The target is phosphoribosyl-ATP pyrophosphatase from Bacillota.

Target sequence: MENVIENLYKIILSRKEEGEEGSYTKYLFDKGLDKILKKVGEEATEVIIAAKGDNKEEQVAEICDLTYHLLVLMAELNIPIEEVSEELNKRAKKIGNLKEERKEIEKL

Starting nanobody, numbered sequentially along the chain: QVQLVESGGGMVQPGGSLRLSCAASGFDFDNYDMSWVRRAPGKGPEWVSTIERYFDITYYADSVKGRFTISRDNAKNTLYLQMNSLKPEDTALYYCARNEGRLVYTVDLGYWGQGTQVTVSS

Predicted structure:
Amino acid sequence: MENVIENLYKIILSRKEEGEEGSYTKYLFDKGLDKILKKVGEEATEVIIAAKGDNKEEQVAEICDLTYHLLVLMAELNIPIEEVSEELNKRAKKIGNLKEERKEIEKL
Amino acid sequence: QVQLVESGGGMVQPGGSLRLSCAASGFDFDNYDMSWVRRAPGKGPEWVSTIERYFDITYYADSVKGRFTISRDNAKNTLYLQMNSLKPEDTALYYCARNEGRLVYTVDLGYWGQGTQVTVSS
């Protein structure tokens, strides 16, 4: 679970280099950025629609579909997963520190 | 209009092979799970196989597992069914179907083609 996103990203990268003819991931890279962006927009819309309903399986499925296409987009743009992880980790640390920040902010 | 046109059926001897094709048009093919369903003489429809839209996950009825292979080519908007080691009980009219939502293991799939006949006999 903890490394599922990173493992999926590695699979996506491997399919870009040595993807089987007919795989959807290879097809997306062959079509290029505009197709990938279209899919990201479409899946974001499906998440919004699913979120307004009551079907948890559908909500999870659409979130997974959006996540997958975002990772494909990152690979197309040559964004290392580590850079995204590092930024999110920095943000998470700031959220955790807000309860005690009144003392550490002093000089600024 | 949504259109699904099956082809590649025919008559073969037991143990033979056929490859079915389904040409899809009128919708964004890569947005849908796709299925094969068959109808044997005198029987109701039977789900055969489904291929998932993004992760290439495939599902098969127990009766065809290991003998049939579903595949898709999104660049050509085409669904395929490779049928090997054919048996007389595989004789049926085979339909291409576009899945409604994320349905698997069912014949209630929404849009169907007109079918292609597969006959397996000596």

All structures and binding outcomes here are computed predictions, with no experiments behind them.

The first mutant changes the binder's aspartate 28 to phenylalanine (CDR1), aspartate 56 to leucine (CDR2) and arginine 102 to lysine (CDR3). Originally, Asp28 pairs with target Lys38 but lies near Glu42, Asp56 grazes target Ser23 and Tyr24, and Arg102 forms salt bridges with target Glu62 and Asp65. With these mutations predicted affinity falls, so the starting design remains the parent, the best design so far. Lys102 keeps both bridges and Phe28 rests against target Tyr24 and Tyr27, but the binder shifts. Its Asp30 loses target Tyr27 and Lys35, which may be part of the cost.

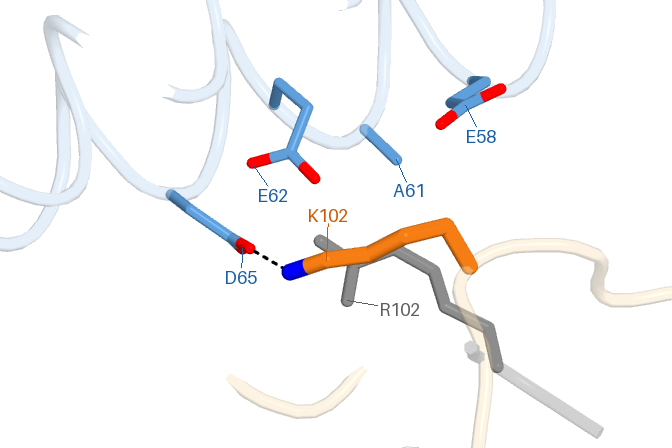
Arginine 102 to lysine near target Ala61, Glu62 and Asp65, with the old side chain gray, the new orange and target residues blue. Here and below, any dashes link polar atoms that lie close in one sampled model; the text counts only contacts that most of the models share.

The next mutant changes tyrosine 54 to phenylalanine and phenylalanine 55 to tyrosine, both in CDR2. Tyr54 sits in a pocket of target Tyr24, Lys39, Glu43, Asp65 and His69, hydrogen bonding to Lys39 and Glu43, while Phe55 leans on target Tyr68. In silico, affinity improves, and this mutant becomes the parent. Phe54 fills the same pocket without hydrogen bonds, and Tyr55 keeps its packing while bonding to target Asp65. A hydroxyl may repay the cost of shedding water better at 55 than at 54, though neither mutation can be credited alone.

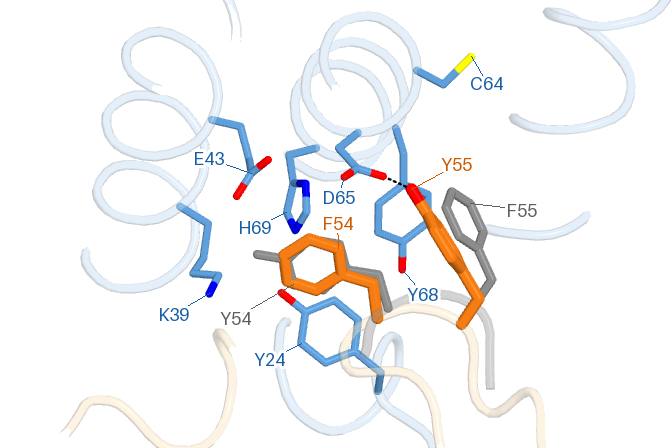
Tyrosine 54 to phenylalanine and phenylalanine 55 to tyrosine, with target Lys39, Glu43, Asp65 and Tyr68.

Asparagine 31 to leucine (CDR1) comes with aspartate 56 to serine and leucine 103 to phenylalanine (CDR3). Asn31 hydrogen bonds to target Lys39 and Glu42, Asp56 engages target Arg15, Ser23 and the Tyr24 backbone, and Leu103 touches target Glu57. In prediction, this looks like a large step backward. No reliable binding pose emerges, possibly because polar contacts in two loops are disturbed together.

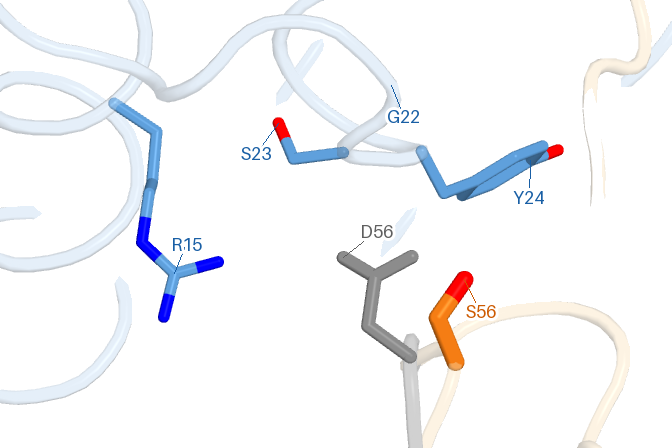
Aspartate 56 to serine, overlaid on the parent's pose, with target Arg15, Ser23 and Tyr24.

Tyrosine 55 to histidine is paired with tyrosine 105 to valine (CDR3). Tyr55 contacts target Asp65 and Tyr68, and Tyr105 lies against target Glu57 and hydrogen bonds to it. The pair is flagged for a large predicted affinity loss. The binder cannot be placed with confidence. Histidine may be too short to bond as Tyr55 does, and valine has no hydroxyl to offer.

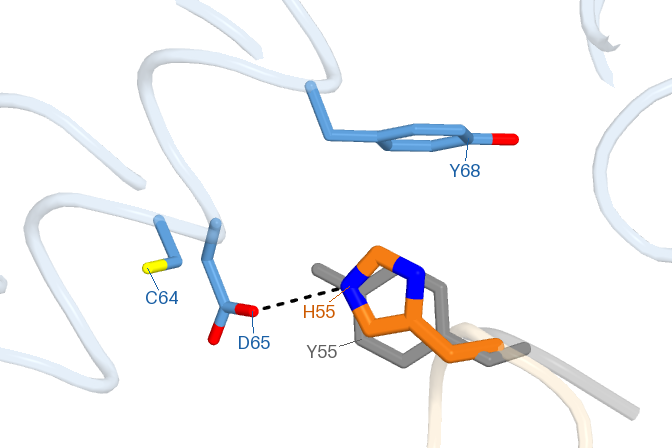
Tyrosine 55 to histidine, with target Cys64, Asp65 and Tyr68.

Another mutant changes phenylalanine 54 to arginine and arginine 102 to glutamate. Phe54 occupies its pocket, and in this parent Arg102 pairs with target Glu43, Glu46 and Glu62. The mutations are predicted to weaken binding sharply. There is no dependable structure to inspect, but glutamate would probably be repelled by that acidic patch, and arginine would put a charge where a neutral ring fits.

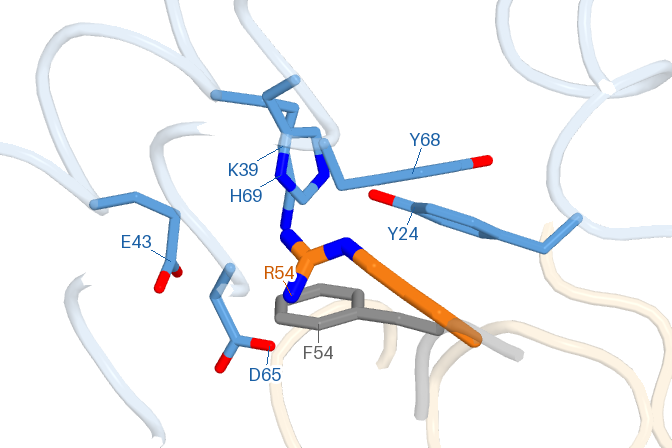
Phenylalanine 54 to arginine, overlaid on the parent's pose, with target Tyr24, Lys39, Glu43 and Asp65.

Aspartate 30 to tryptophan (CDR1) accompanies tyrosine 105 to histidine. Asp30 hydrogen bonds to target Tyr27 and pairs with Lys35 and Lys39, while Tyr105 holds target Glu57. With the binder modified this way, computed affinity falls steeply. Trp30 lies against target Tyr24, Tyr27 and Lys39, and His105 makes no lasting contact. Binder Asp28 and Asn31 also lose their bonds to target Lys38 and Lys39, suggesting that the bulky ring unsettles CDR1.

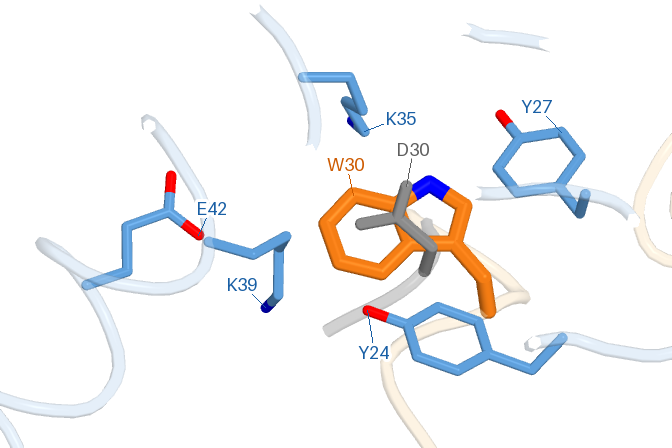
Aspartate 30 to tryptophan, with target Tyr24, Tyr27, Lys35 and Lys39.

Tyrosine 105 to histidine appears again, now with arginine 102 to tyrosine. Tyr105 contacts target Glu57, and Arg102 reaches target Glu43, Glu46 and Glu62. In silico, affinity declines relative to the parent. Tyr102 offers a hydrogen bond to target Glu62 in place of the salt bridges, and neither His105 nor Leu103 holds target Glu57. Losing a positive charge beside so many carboxylates is a plausible cause.

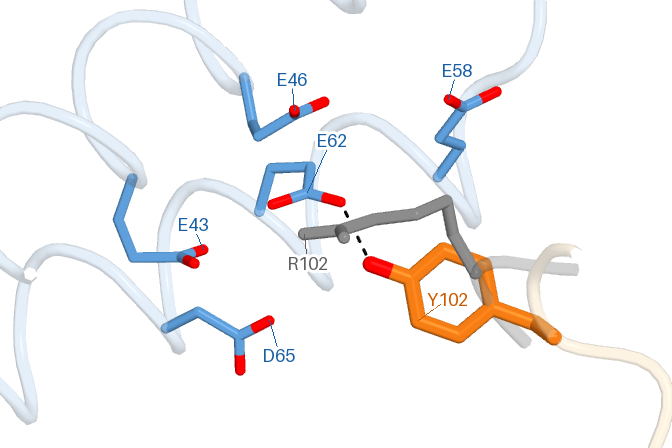
Arginine 102 to tyrosine, with target Glu43, Glu46 and Glu62.

The next mutant combines aspartate 30 to valine, phenylalanine 54 to arginine and aspartate 56 to threonine. Asp30 pairs with target Lys35 and Lys39, Phe54 fills the pocket, and Asp56 pairs with target Arg15. As modelled, it looks like a long step backward. No convincing pose is found. Removing two acids and adding a base probably suits this positively charged part of the target poorly.

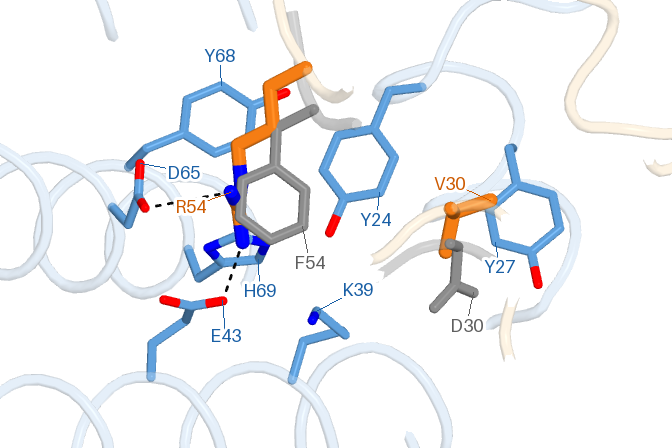
Phenylalanine 54 to arginine and aspartate 30 to valine, with target Tyr24, Tyr27, Lys39 and Asp65.

Aspartate 30 to glutamate comes with phenylalanine 54 to tyrosine and tyrosine 55 to phenylalanine. Asp30 contacts target Tyr27, Lys35 and Lys39, Phe54 is in the pocket, and Tyr55 bonds to target Asp65. The flag on this mutant is a predicted affinity loss. Glu30 lacks the bridge to target Lys39, Tyr54 regains its hydrogen bonds, and Phe55 touches target Leu8 and Tyr68 without bonding to Asp65. Moving the hydroxyl back may undo the earlier gain.

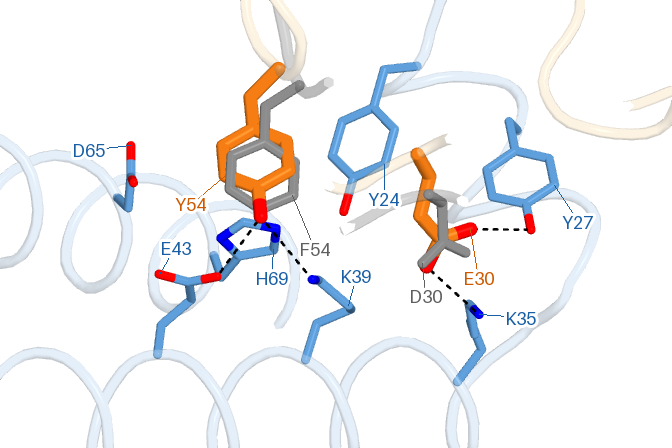
Phenylalanine 54 to tyrosine and aspartate 30 to glutamate, with target Tyr27, Lys35, Lys39 and Glu43.

Aspartate 30 to glutamine is tried with phenylalanine 54 to lysine. Both old residues touch target Lys39, Asp30 through a salt bridge and Phe54 through packing. In the computational screen, the pair is predicted to weaken binding greatly. The pose is left uncertain. As with arginine, a flexible cation at 54 seems a poor substitute for a ring beside the target's lysine.

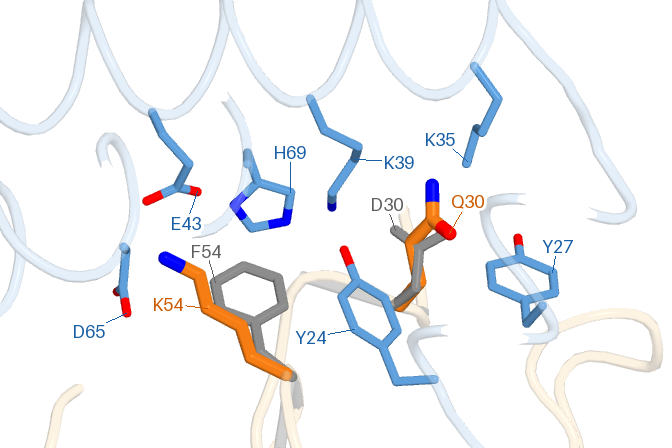
Phenylalanine 54 to lysine and aspartate 30 to glutamine, overlaid on the parent's pose, with target Tyr27, Lys35 and Lys39.

Another mutant carries aspartate 30 to threonine, glutamate 52 to aspartate (CDR2) and leucine 103 to lysine. Asp30 engages target Tyr27, Lys35 and Lys39, Glu52 has no stable contact, and Leu103 touches target Glu57. Through these mutations predicted affinity rises, giving a new parent. Thr30 gives up the salt bridges and nestles against target Tyr24 and Tyr27, while Asp52 and Lys103 have no regular partner. The binder's framework residue Asn74 gains hydrogen bonds to the backbone of target Gly22. A small neutral residue at 30 may let the framework settle closer, though Lys103 could also help by complementing the target's acidity from a distance.

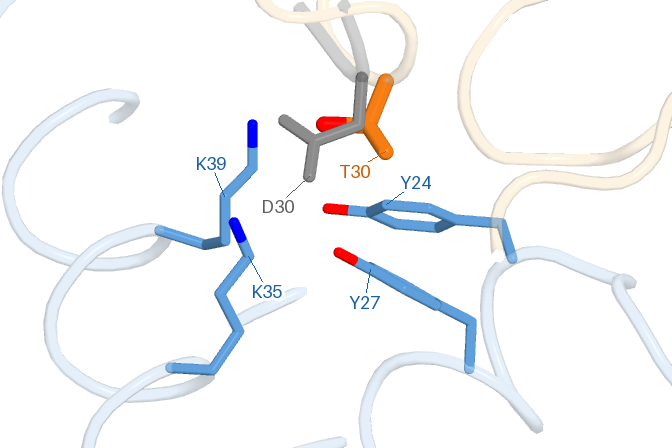
Aspartate 30 to threonine, with target Tyr24, Tyr27, Lys35 and Lys39.

Aspartate 33 to tyrosine (CDR1) is paired with threonine 58 to proline (CDR2). Neither old residue touches the target consistently. In silico, affinity improves over the parent, and both mutations are carried forward. The new residues also stay off the target, but binder Arg53 gains salt bridges to target Glu62 and Asp65. The effect is presumably indirect: removing Asp33 may free that arginine, or proline may stiffen its loop.

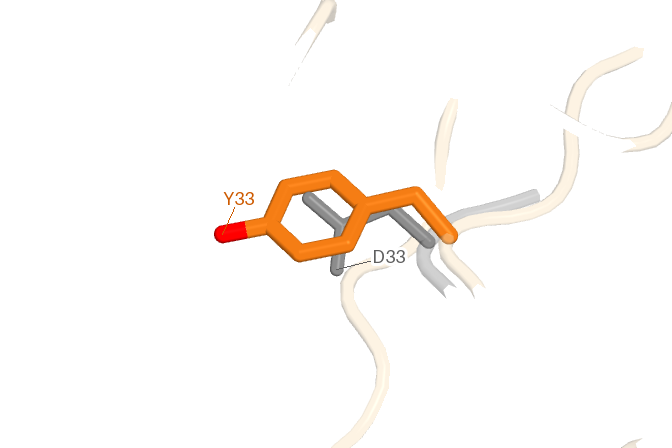
Aspartate 33 to tyrosine, with no target residue close enough to draw.

Threonine 30 to glutamate comes with tyrosine 55 to phenylalanine. Thr30 rests on target Tyr24 and Tyr27, and Tyr55 contacts target Asp65 and Tyr68. This mutant looks like a step backward in predicted binding. Glu30 keeps the packing and adds a salt bridge to target Lys35, while Phe55 loses the hydrogen bond to target Asp65. The new bridge apparently fails to make up for the missing hydroxyl, or carries a cost of its own.

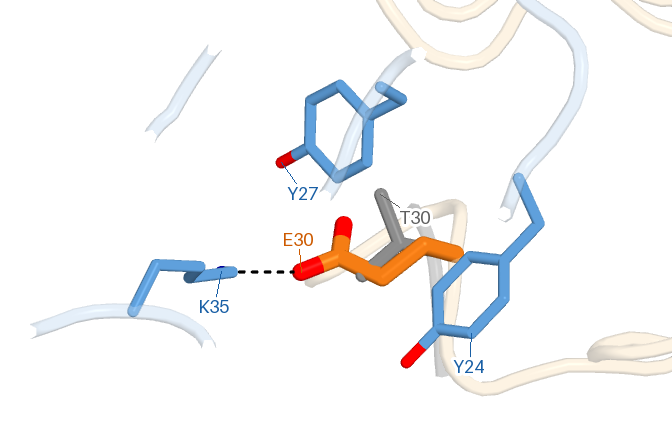
Threonine 30 to glutamate, with target Tyr24, Tyr27 and Lys35.

The next mutant has phenylalanine 54 to tyrosine, tyrosine 55 to phenylalanine and tyrosine 105 to arginine. Phe54 fills the pocket and Tyr55 bonds to target Asp65, while Tyr105 has no persistent contact in this parent. The combination is flagged for a large loss of computed affinity. It yields no trustworthy pose, so contacts cannot show which mutation is responsible.

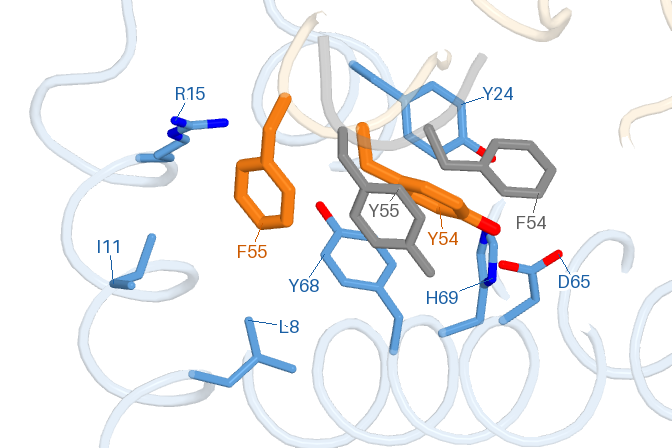
Phenylalanine 54 to tyrosine and tyrosine 55 to phenylalanine, with target Leu8, Tyr24, Asp65 and Tyr68.

Phenylalanine 54 to tyrosine and tyrosine 55 to phenylalanine are now joined by glycine 110 to alanine (CDR3). The parent's rings contact the pocket and target Tyr68, whereas Gly110 has no steady partner. The mutations are predicted to weaken binding substantially. Tyr54 bonds to target Lys39 and Glu43, Phe55 only packs, and Ala110 adds no contact. Binder Asp56 loses its hold on target Ser23 and the Tyr24 backbone, hinting that CDR2 sits less well.

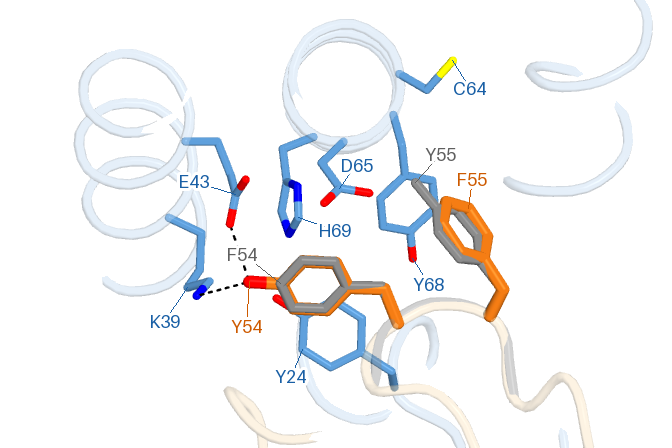
Phenylalanine 54 to tyrosine and tyrosine 55 to phenylalanine, with target Tyr24, Lys39, Glu43 and Tyr68.

Aspartate 28 to tyrosine accompanies phenylalanine 54 to isoleucine. Asp28 only brushes target Lys35, while Phe54 spans the pocket. With these mutations, modelled affinity falls a long way. Tyr28 finds no lasting partner, and Ile54 touches target Tyr68 but no longer reaches Lys39 or Glu43. Binder Arg53 loses its bridge to target Glu62, and Tyr55 its bond to target Asp65. A shorter, branched side chain probably supports the loop less well than a flat ring.

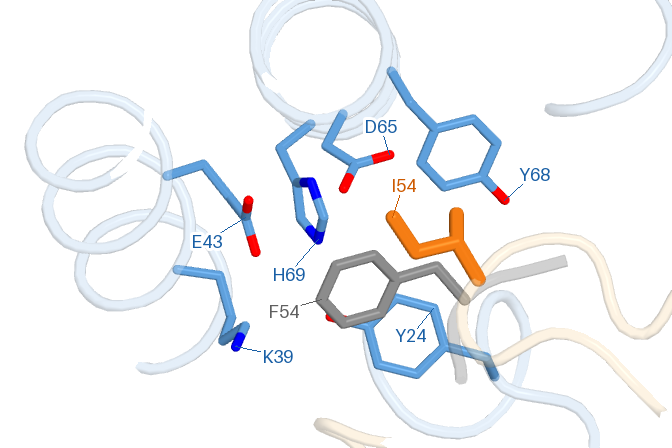
Phenylalanine 54 to isoleucine, with target Tyr24, Lys39, Glu43 and His69.

Threonine 30 to aspartate is combined with phenylalanine 54 to tyrosine. Thr30 lies against target Tyr24 and Tyr27, and Phe54 is in the pocket. In silico, affinity declines from the parent's. Asp30 recovers its bridges to target Lys35 and Lys39, and Tyr54 its hydrogen bonds, but binder Asn74 loses its bonds to target Gly22. Since Tyr55 is retained, the result suggests that extra polar contacts at 30 and 54 together cost more than they return.

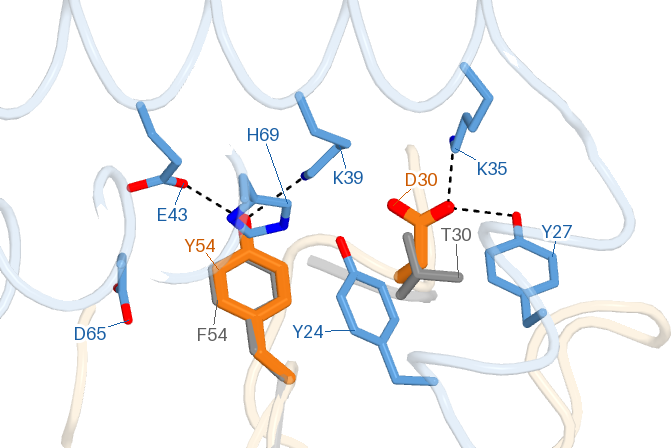
Phenylalanine 54 to tyrosine and threonine 30 to aspartate, with target Tyr27, Lys35, Lys39 and Glu43.

Another mutant changes phenylalanine 54 to leucine and tyrosine 55 to phenylalanine. Phe54 reaches across to target Lys39 and Glu43, and Tyr55 bonds to target Asp65. The flag here is an expected affinity loss. Like isoleucine, Leu54 misses that side of the pocket, and binder Arg53 again loses target Glu62. Phe55 touches target Leu8 and Tyr68 without a hydrogen bond. Binder Asp28 and Thr30 pick up target Lys39, seemingly too little to compensate.

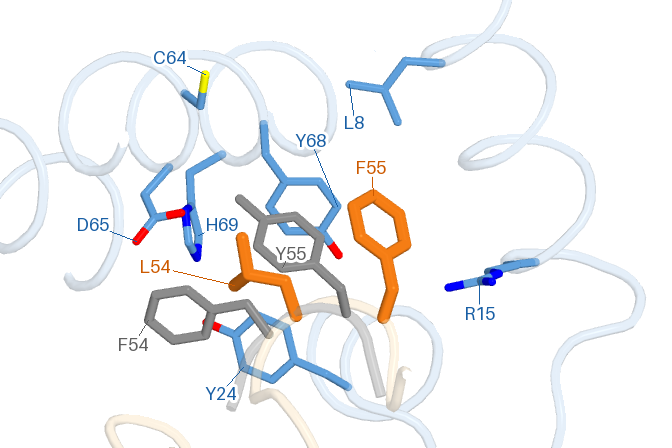
Phenylalanine 54 to leucine and tyrosine 55 to phenylalanine, with target Leu8, Tyr24, Asp65 and Tyr68.

Phenylalanine 54 to tyrosine and tyrosine 55 to phenylalanine are also tried by themselves. In the parent, Phe54 packs in the pocket and Tyr55 contacts target Asp65 and Tyr68. The swap is predicted to weaken binding greatly. Packing is preserved and Tyr54 bonds to target Lys39 and Glu43, but Phe55 cannot bond to target Asp65. Hydroxyl placement thus seems to matter in itself, and the earlier losses with Arg105 and Ala110 need not be due to those residues.

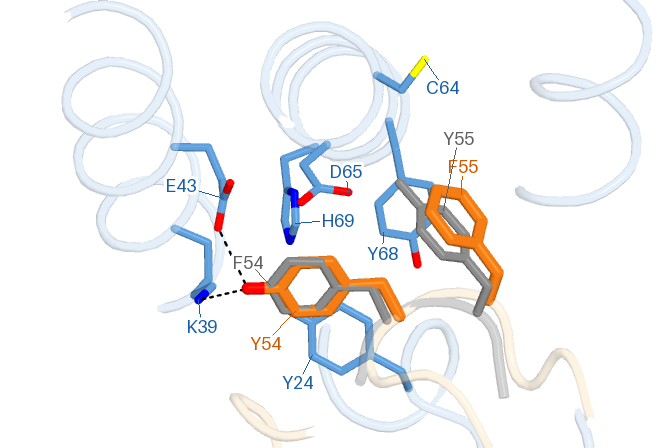
Phenylalanine 54 to tyrosine and tyrosine 55 to phenylalanine, with target Lys39, Glu43, Asp65 and Tyr68.

The best design is the mutant that introduces Tyr33 and Pro58, and it also inherits Thr30, Asp52, Phe54, Tyr55 and Lys103. It is predicted to bind far better than the starting nanobody, with a confidently modelled interface.

Final sequence: QVQLVESGGGMVQPGGSLRLSCAASGFDFTNYYMSWVRRAPGKGPEWVSTIDRFYDIPYYADSVKGRFTISRDNAKNTLYLQMNSLKPEDTALYYCARNEGRKVYTVDLGYWGQGTQVTVSS

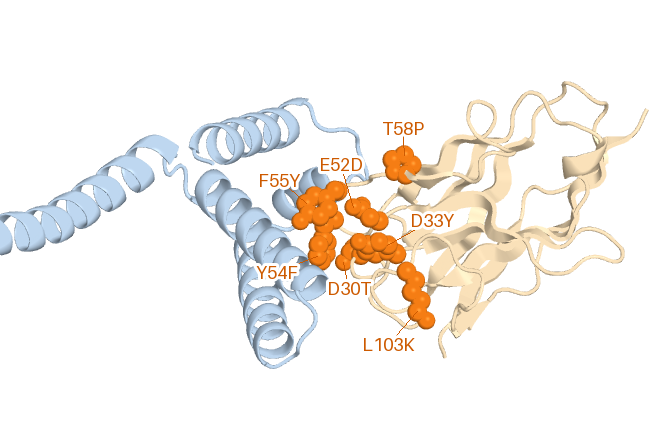
The final complex, with the target pale blue, the binder pale orange and side chains that differ from the start as orange spheres.

The predictions favor a binder centered on CDR2. Position 54 is best served by phenylalanine, whose ring spans target Tyr24, Lys39, Glu43, Asp65 and His69, and position 55 by tyrosine, which lies on target Tyr68 and bonds to Asp65. Arginines at 53 and 102 complement the target's acidic patch of Glu43, Glu58, Glu62 and Asp65.

Around this core, the favored design has a small neutral threonine at 30 against target Tyr24 and Tyr27, and Asn31 bonded to target Lys39. Binder Asp56 and Asn74 hold the target's backbone at Tyr24 and Gly22. Tyr33 and Pro58 appear to help as a pair from outside the interface.

The predictions disfavor moving the hydroxyl from 55 to 54. Mutants with a cationic or aliphatic residue at 54, tryptophan at 30 or no positive charge at 102 also fare worse, though each carries other mutations. An added salt bridge or hydrogen bond is not enough reason to keep a mutation, since several mutants gain them and still lose predicted affinity.